Interviewer: The target is cell division protein ZapB: MKEKLEKRLAELKQEYDSGQKMMAELETKQNNLRDTLLRISGAIQILEEELSDEPSEESNGSMVTSSEELVG

The starting minibinder is: SSMSLADQLKELIEQLEEILEQLDDMPDGEEKDELKEAARDLIEQLKDLVKPAEKFEKNKDKFSPKARKEIREMIKDPLEIAREAYQALRKLLR

Folding the sequences together gives this model.
């Protein structure tokens, strides 16, 4: 009886550890992808400004190109 | 009809590989080089998600119901970020 409880506890711990490990890995990958998205968005904005004489300041509610992007 | 998250990743990788080929047609310059580098990085990042996504799908019973829901959302988040990048590139090249 004690031995069956110890086995079940070990299984539950293994399930918890596996879930935590996978979630940590996925969070890191999400951050890397977010950085790559910012790189792409920045390059596209530069190209769009080169095709236009006057970049629009009034699109402030869209993808951010402020100093926060440089920090992030 | 419902695609698994691993299948959605693979489809997006194929779409981005087509984008990478189309980027070759852009005029030479720093922005072309940066877009190609970023697109390659994006593809490699998505490829690195395929095996974890497949492992999750094959081993769902090894996770608690709460962890299954959380892990599924945590795979969807990177997938949606990459889709946003793909759509931005597609719009540029249109």
């Amino acid at each position: 009886m004690k031995e069956k409880l110890e086995k079940r506890l070990a299984e539950l711990k293994q399930e918890y550890d596996s879930g935590q490990k996978m979630m940590a890995e996925l969070e890191t990958k999400q951050n890397n992808l977010r950085d790559t998205l910012l790189r792409i968005s920045g390059a596209i904005q530069i190209l769009e400004e080169e095709l236009s004489d006057e970049p629009s300041e009034e699109s402030n509610g869209s993808m951010v190109t402020s100093s926060e992007e440089l920090v992030g | 009809s419902s695609m698994s998250l691993a299948d959605q990743l693979k489809e997006l990788i194929e779409q981005l590989e087509e984008i990478l080929e189309q980027l070759d047609d852009m005029p030479d310059g720093e922005e072309k080089d940066e877009l190609k580098e970023a697109a390659r990085d994006l593809i490699e990042q998505l490829k690195d998600l395929v095996k974890p996504a497949e492992k999750f799908e094959k081993n769902k019973d090894k996770f608690s119901p709460k962890a299954r829901k959380e892990i599924r959302e945590m795979i969807k988040d990177p997938l949606e970020i990459a889709r946003e990048a793909y759509q931005a590139l597609r719009k540029l090249l249109r």

All structures and binding effects discussed here are computed predictions, with no measurements behind them.

What does D77E do in the binder?

Designer: Predicted binding stays about the same. On the binder's third helix, aspartate hydrogen-bonds to target Q30. The longer glutamate keeps that bond, rests against Q30 and reaches target R34 for a salt bridge, with no evident benefit. The starting design remains the reference, the best so far.

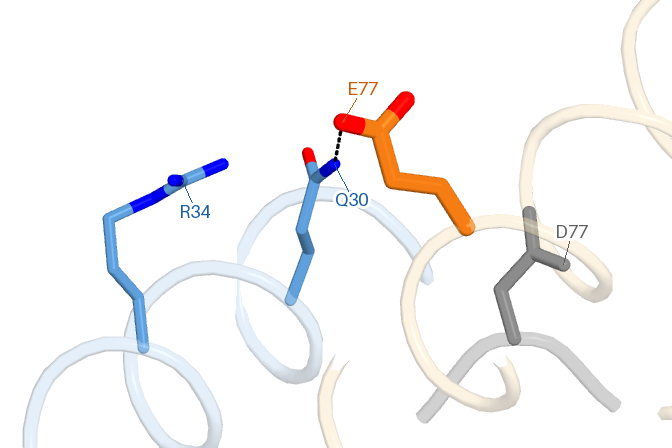
Binder D77E beside target Q30 and R34, with the old side chain gray, the new one orange and target residues blue. Only one of the repeated predictions is pictured each time, with dashes for its possible hydrogen bonds; the discussion ignores those that don't recur across predictions.

Interviewer: What about F63L with I81L?

Designer: Affinity is expected to hold level, so neither is kept. In a binder loop, F63 lies against target S18, G19 and M22, whereas leucine only grazes E15 and G19. Binder I81 touches target Q30, L33, R34 and L37, and leucine retains only L37. New contacts elsewhere may offset the losses.

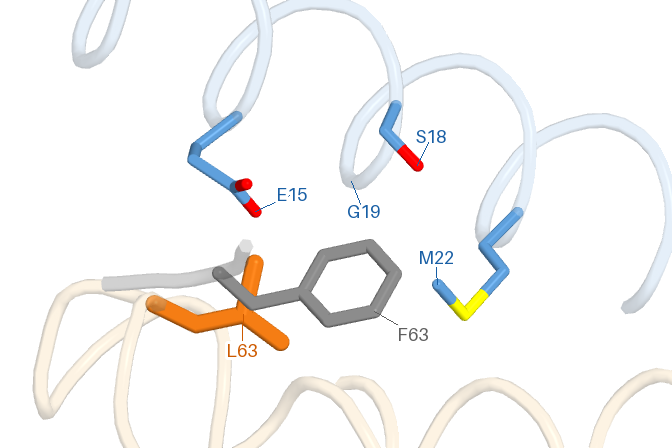
Binder F63L with target E15, S18, G19 and M22.

Interviewer: And E31L with D77L?

Designer: This candidate is predicted to diminish binding and is dropped. In the reference, binder E31 lies against target I46 and L47, and binder D77 bonds to target Q30. Leucine cannot form that hydrogen bond, but no reliable bound arrangement emerges, so the cause is uncertain.

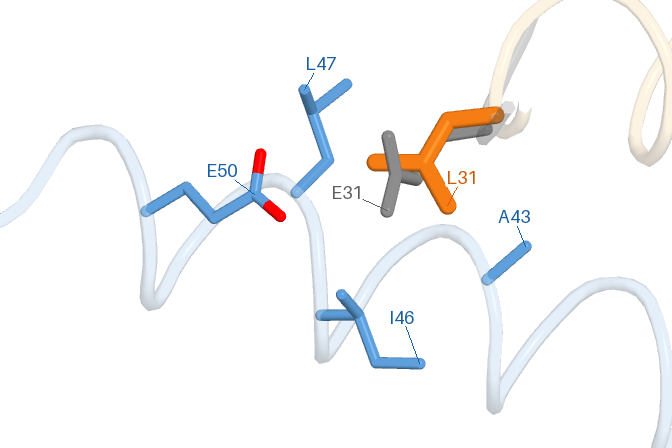
Binder E31L with target A43, I46, L47 and E50.

Interviewer: Suppose two glutamates are shortened, with E37D and E84D?

Designer: Expected affinity hardly moves, and the reference stands. Binder position 37 only brushes target R39 either way. Aspartate at 84 gives up the contact with target L37, which suggests that contact contributes little.

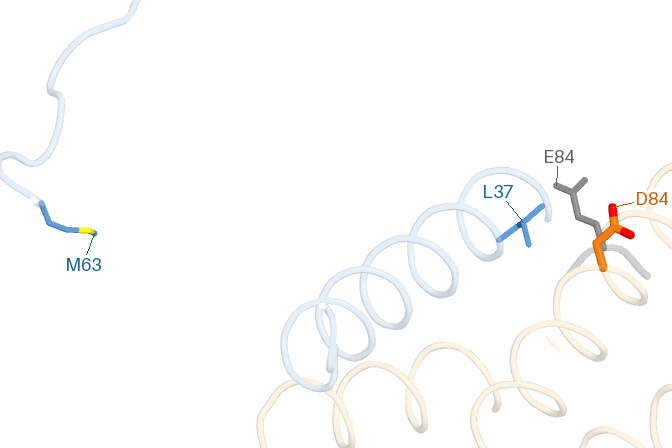
Binder E84D with target L37 and M63.

Interviewer: How does D48E fare alongside D77E?

Designer: No real change in binding is predicted, so both are set aside. Binder D48 scarcely reaches target K29, while glutamate forms a salt bridge with it, and binder E77 again pairs with target R34. Such bridges may gain little because charged groups already interact well with water.

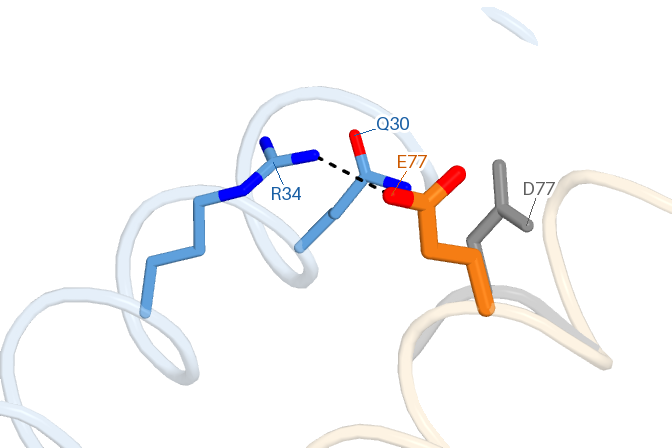
Binder D77E with target Q30 and R34.

Interviewer: What happens with A38D and L42I?

Designer: The pair is expected to reduce affinity and is discarded. On the binder's second helix, A38 sits against target R39 and I40, and L42 against target L33 and T36. Added charge or altered branching might disturb that fit, but the candidate's placement is too uncertain to tell.

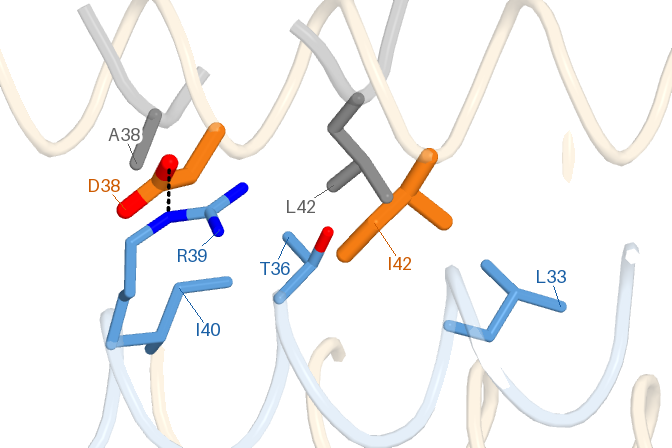
Binder A38D and L42I with target L33, T36, R39 and I40.

Interviewer: And E31T with L46I?

Designer: Modelled binding is much the same, and neither carries forward. Threonine removes a negative charge near target E50 and touches target A43 as well as I46 and L47. Binder position 46 still only skims target L33. Relieving the repulsion seems insufficient here.

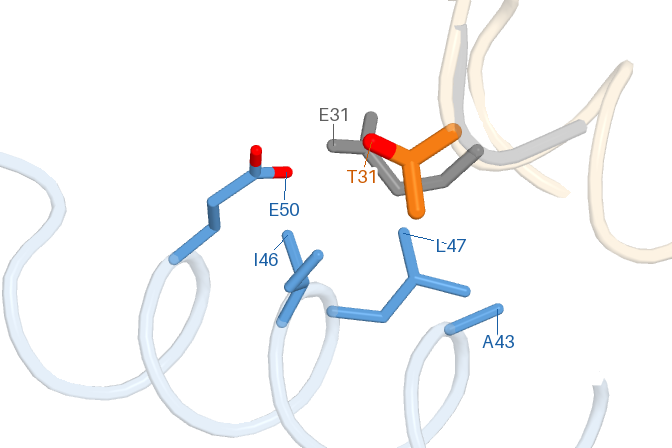
Binder E31T with target A43, I46, L47 and E50.

Interviewer: What about E31K with P78W?

Designer: Together they are predicted to boost binding, and this candidate becomes the reference. Lysine keeps the contacts with target I46 and L47 while ending the like-charge pairing with E50. Tryptophan covers target Q30 and L33, as proline does, and adds L26, which binder I75 stops touching. Binder D77 also gains a salt bridge to target R34. Better charge matching or broader packing could be responsible, but neither replacement is isolated.

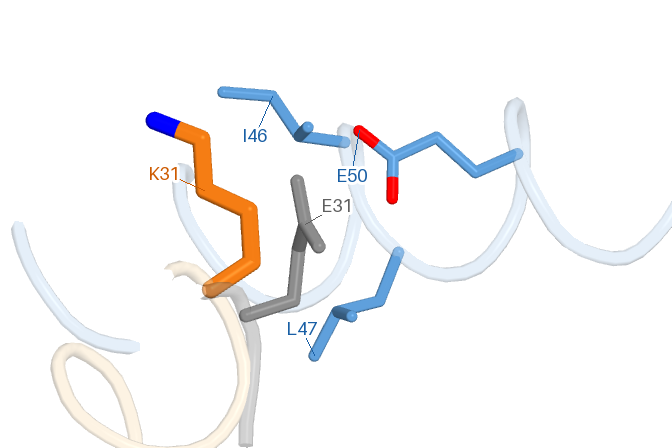
Binder E31K with target I46, L47 and E50, the old binder laid onto the new pose.

Interviewer: How do A39V and Q45L compare with that?

Designer: They are expected to reduce affinity, so the reference stays. Valine settles against target I40, but leucine loses the glutamine's hydrogen bonds to target T36 and the L33 backbone, despite still touching N32 and L33. Binder L42 also leaves target L33. The missing bonds are a plausible cause, though the replacements come together.

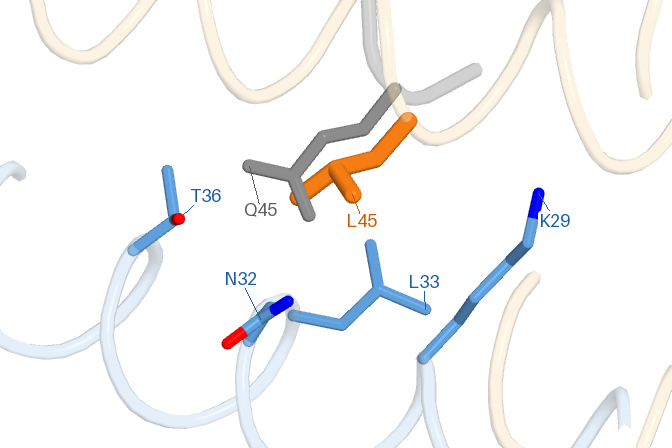
Binder Q45L with target K29, N32, L33 and T36.

Interviewer: What does A67H do?

Designer: This replacement is expected to enhance affinity and joins the reference. Alanine, on the binder's third helix, hardly reaches target G19 and M23. Histidine lies against target Y16, G19 and Q20 and hydrogen-bonds to Q20. Glycine has no side chain, so G19 probably leaves room for a ring that can both fill space and bond to a polar neighbour.

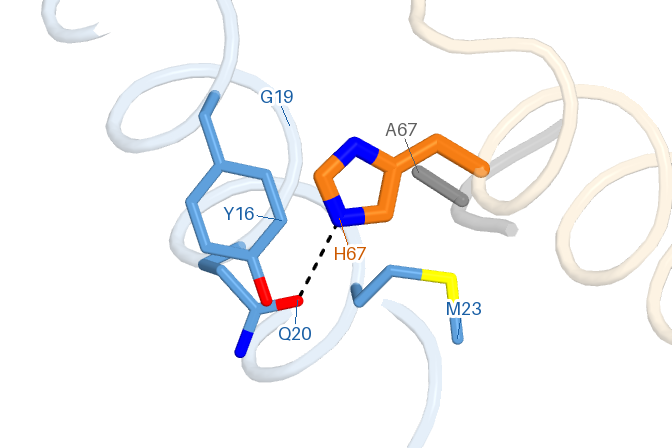
Binder A67H with target Y16, G19, Q20 and M23.

Interviewer: And K62Y with E70Q?

Designer: That combination is predicted to diminish binding and is left behind. Binder position 62 only grazes target E15 with either side chain, and position 70 stays against target M23. The contacts do not explain the decline.

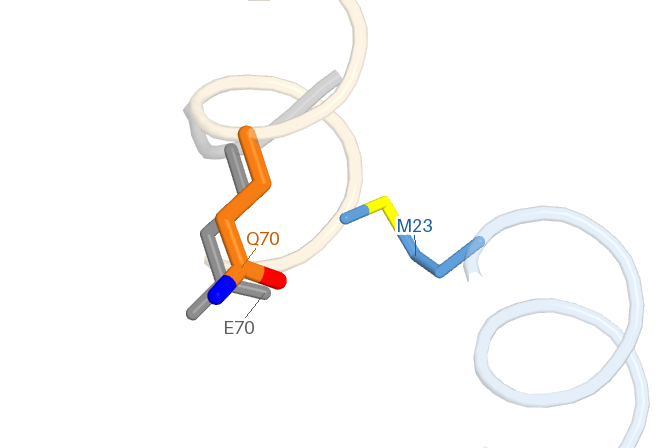
Binder E70Q with target M23.

Interviewer: What follows from F63Y with W78N?

Designer: The pair is predicted to boost binding, and both enter the reference. Tyrosine touches target S18 and G19, where phenylalanine touches G19 and M22. Asparagine stays against target Q30 and L33, trading tryptophan's packing on L26 for hydrogen bonds to the L26 backbone and Q30. Binder P52 and I75 pick up target M22 and L26 respectively, while some packing on target I40, I44 and L47 disappears. A small amide may suit this partly polar patch, but its effect cannot be separated from tyrosine's.

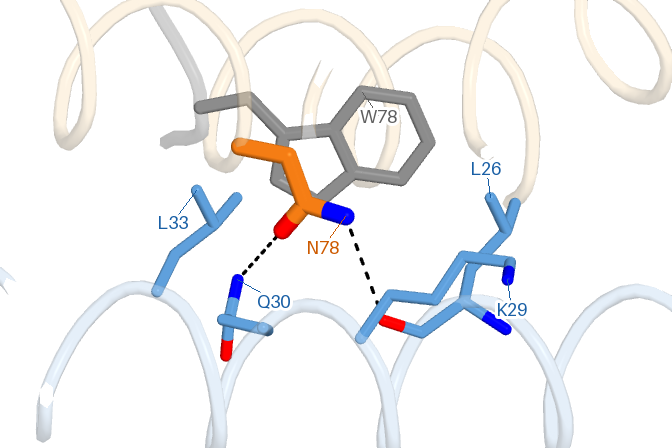
Binder W78N with target L26, K29, Q30 and L33.

Interviewer: What about P52S?

Designer: Predicted affinity is essentially unchanged, and proline stays. It rests on target M22, whereas serine only brushes M22, L26 and K29. Binder H67 also loses its packing on target Q20. Neither lost contact appears decisive.

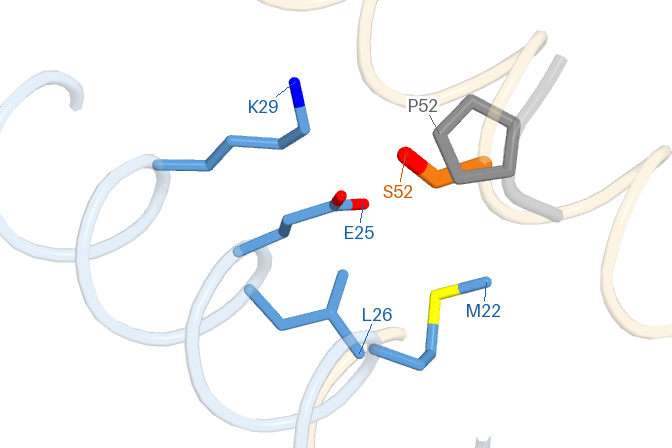
Binder P52S with target M22, E25, L26 and K29.

Interviewer: How does P27L with L49F fare?

Designer: It is expected to reduce affinity and is not kept. Binder position 27, in a loop, has no lasting target contact either way. Phenylalanine at 49 adds target L26 to leucine's contact with K29, and packing grows elsewhere, but binder Q45 loses its bond to the target N32 backbone. The ring may shift the helix, or losing proline may loosen the loop.

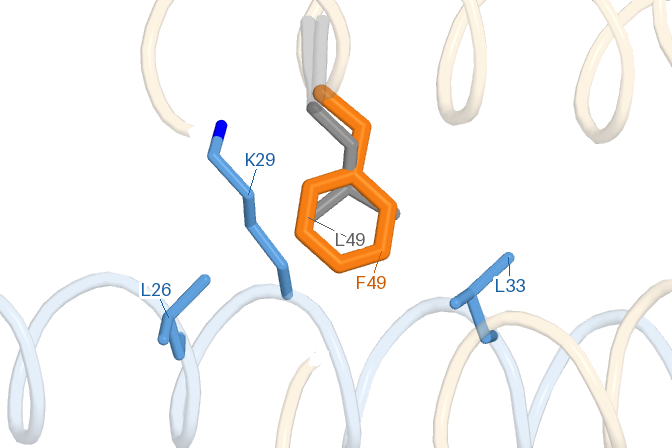
Binder L49F with target L26, K29 and L33.

Interviewer: And the charge reversal E37K?

Designer: Binding is predicted to stay level, leaving the reference in place. Glutamate scarcely meets target R39, and lysine puts a like charge near it. A flexible side chain at the interface's edge can probably accommodate that repulsion.

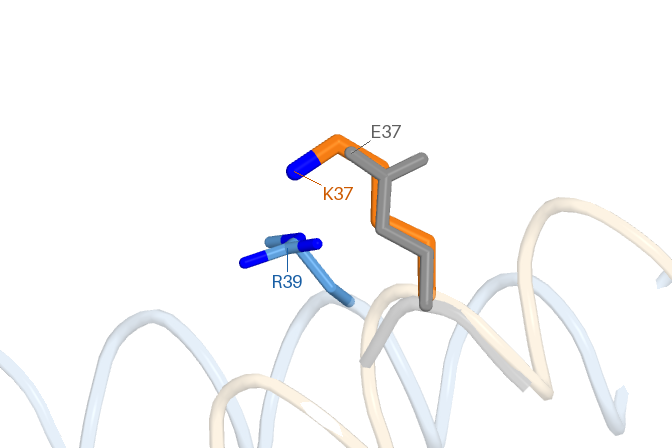
Binder E37K with target R39.

Interviewer: What do D48E and M74K do together?

Designer: They leave expected affinity about where it is, and neither is adopted. Binder E48 again bridges to target K29. Lysine preserves methionine's packing on target M23 and L26, turns the E27 contact into a salt bridge and bonds to Q30. Binder N78 loses its own bond to target Q30, so the gains may be partly an exchange.

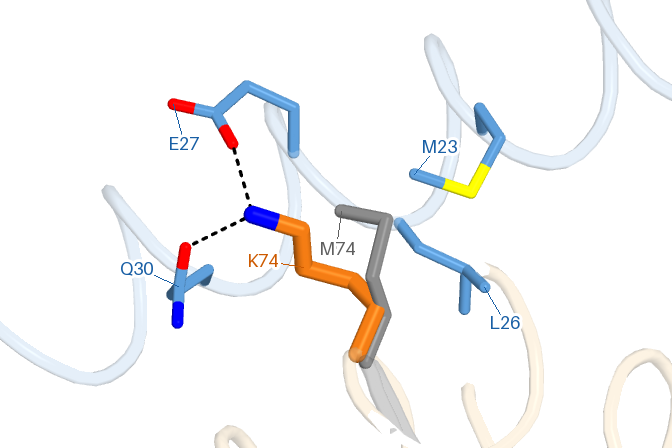
Binder M74K with target M23, L26, E27 and Q30.

Interviewer: How about E30K with D77E?

Designer: Little difference in binding is predicted, so the reference holds. Binder position 30 makes no stable target contact in either form. Binder D77 now only skims target Q30, and glutamate restores the hydrogen bond, again without apparent reward.

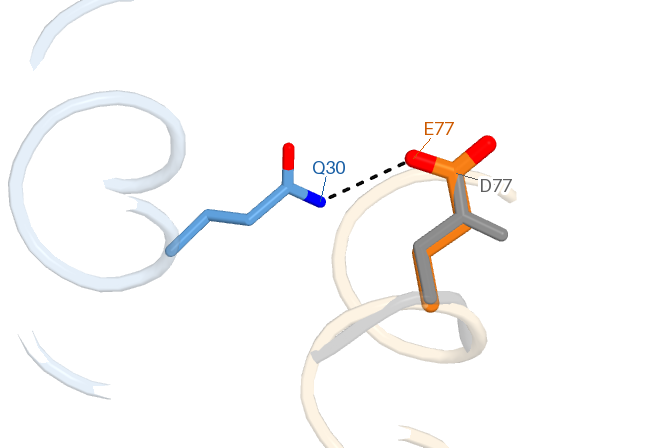
Binder D77E with target Q30.

Interviewer: What if A38D comes with L93I?

Designer: Computed affinity is similar, and neither is retained. Aspartate keeps alanine's contact with target I40 and forms a salt bridge with R39, while binder position 93 stays off the interface. Aspartate therefore seems tolerable here, and the earlier decline may reflect L42I, that pairing or the different reference.

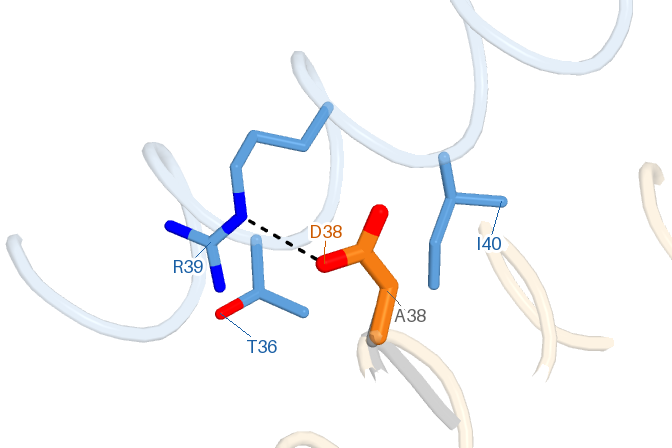
Binder A38D with target T36, R39 and I40.

Interviewer: And A88L?

Designer: It has no appreciable effect on predicted binding, so alanine remains. Alanine just grazes target I44, while leucine rests on target S41. A small polar serine probably offers leucine little hydrophobic surface.

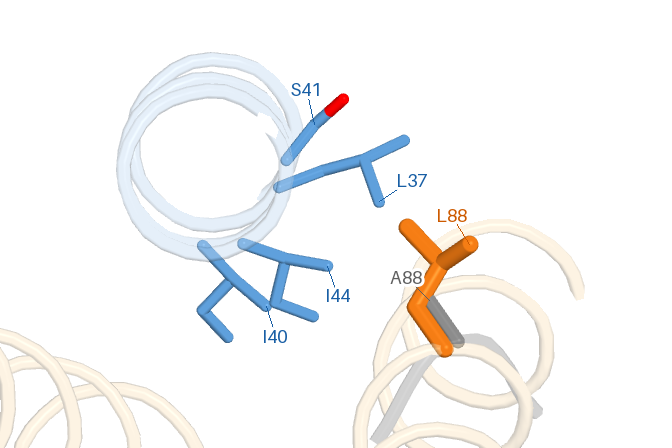
Binder A88L with target L37, I40, S41 and I44.

Interviewer: Which design comes out best overall?

Designer: The one carrying E31K, F63Y, A67H and P78N, which together are expected to enhance affinity greatly over the start: SSMSLADQLKELIEQLEEILEQLDDMPDGEKKDELKEAARDLIEQLKDLVKPAEKFEKNKDKYSPKHRKEIREMIKDNLEIAREAYQALRKLLR

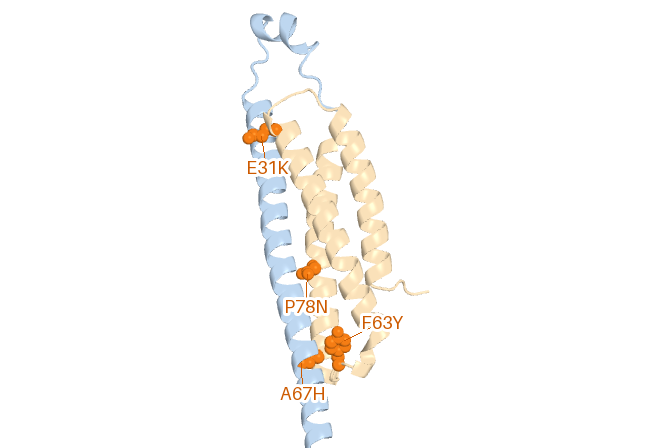
The final complex, with the target pale blue, the binder pale orange and side chains that differ from the start as orange spheres.

Interviewer: What does this target want from a binder?

Designer: The predictions favor two binder helices lying along the target helix, with a largely hydrophobic seam. Binder L35, A38 and L89 meet target I40, binder I81 covers target L33 and L37, and binder I71, M74 and I75 cover the target's M22, M23 and L26 patch.

They also favor well-placed hydrogen bonders along that seam. The clearest is binder H67, filling the space by target G19 and bonding to Q20. Paired replacements support binder Q45 facing target N32 and T36, binder N78 facing target L26 and Q30, tyrosine at binder 63, and lysine at binder 31, whose long chain lies over target I46 and L47.

They argue for caution with leucine at binder 45, extra bulk at 49, and the pairs E31L with D77L, A38D with L42I, and K62Y with E70Q, although no single replacement can be blamed. Extra salt bridges from binder positions 38, 48, 74 or 77 show no clear predicted advantage of their own.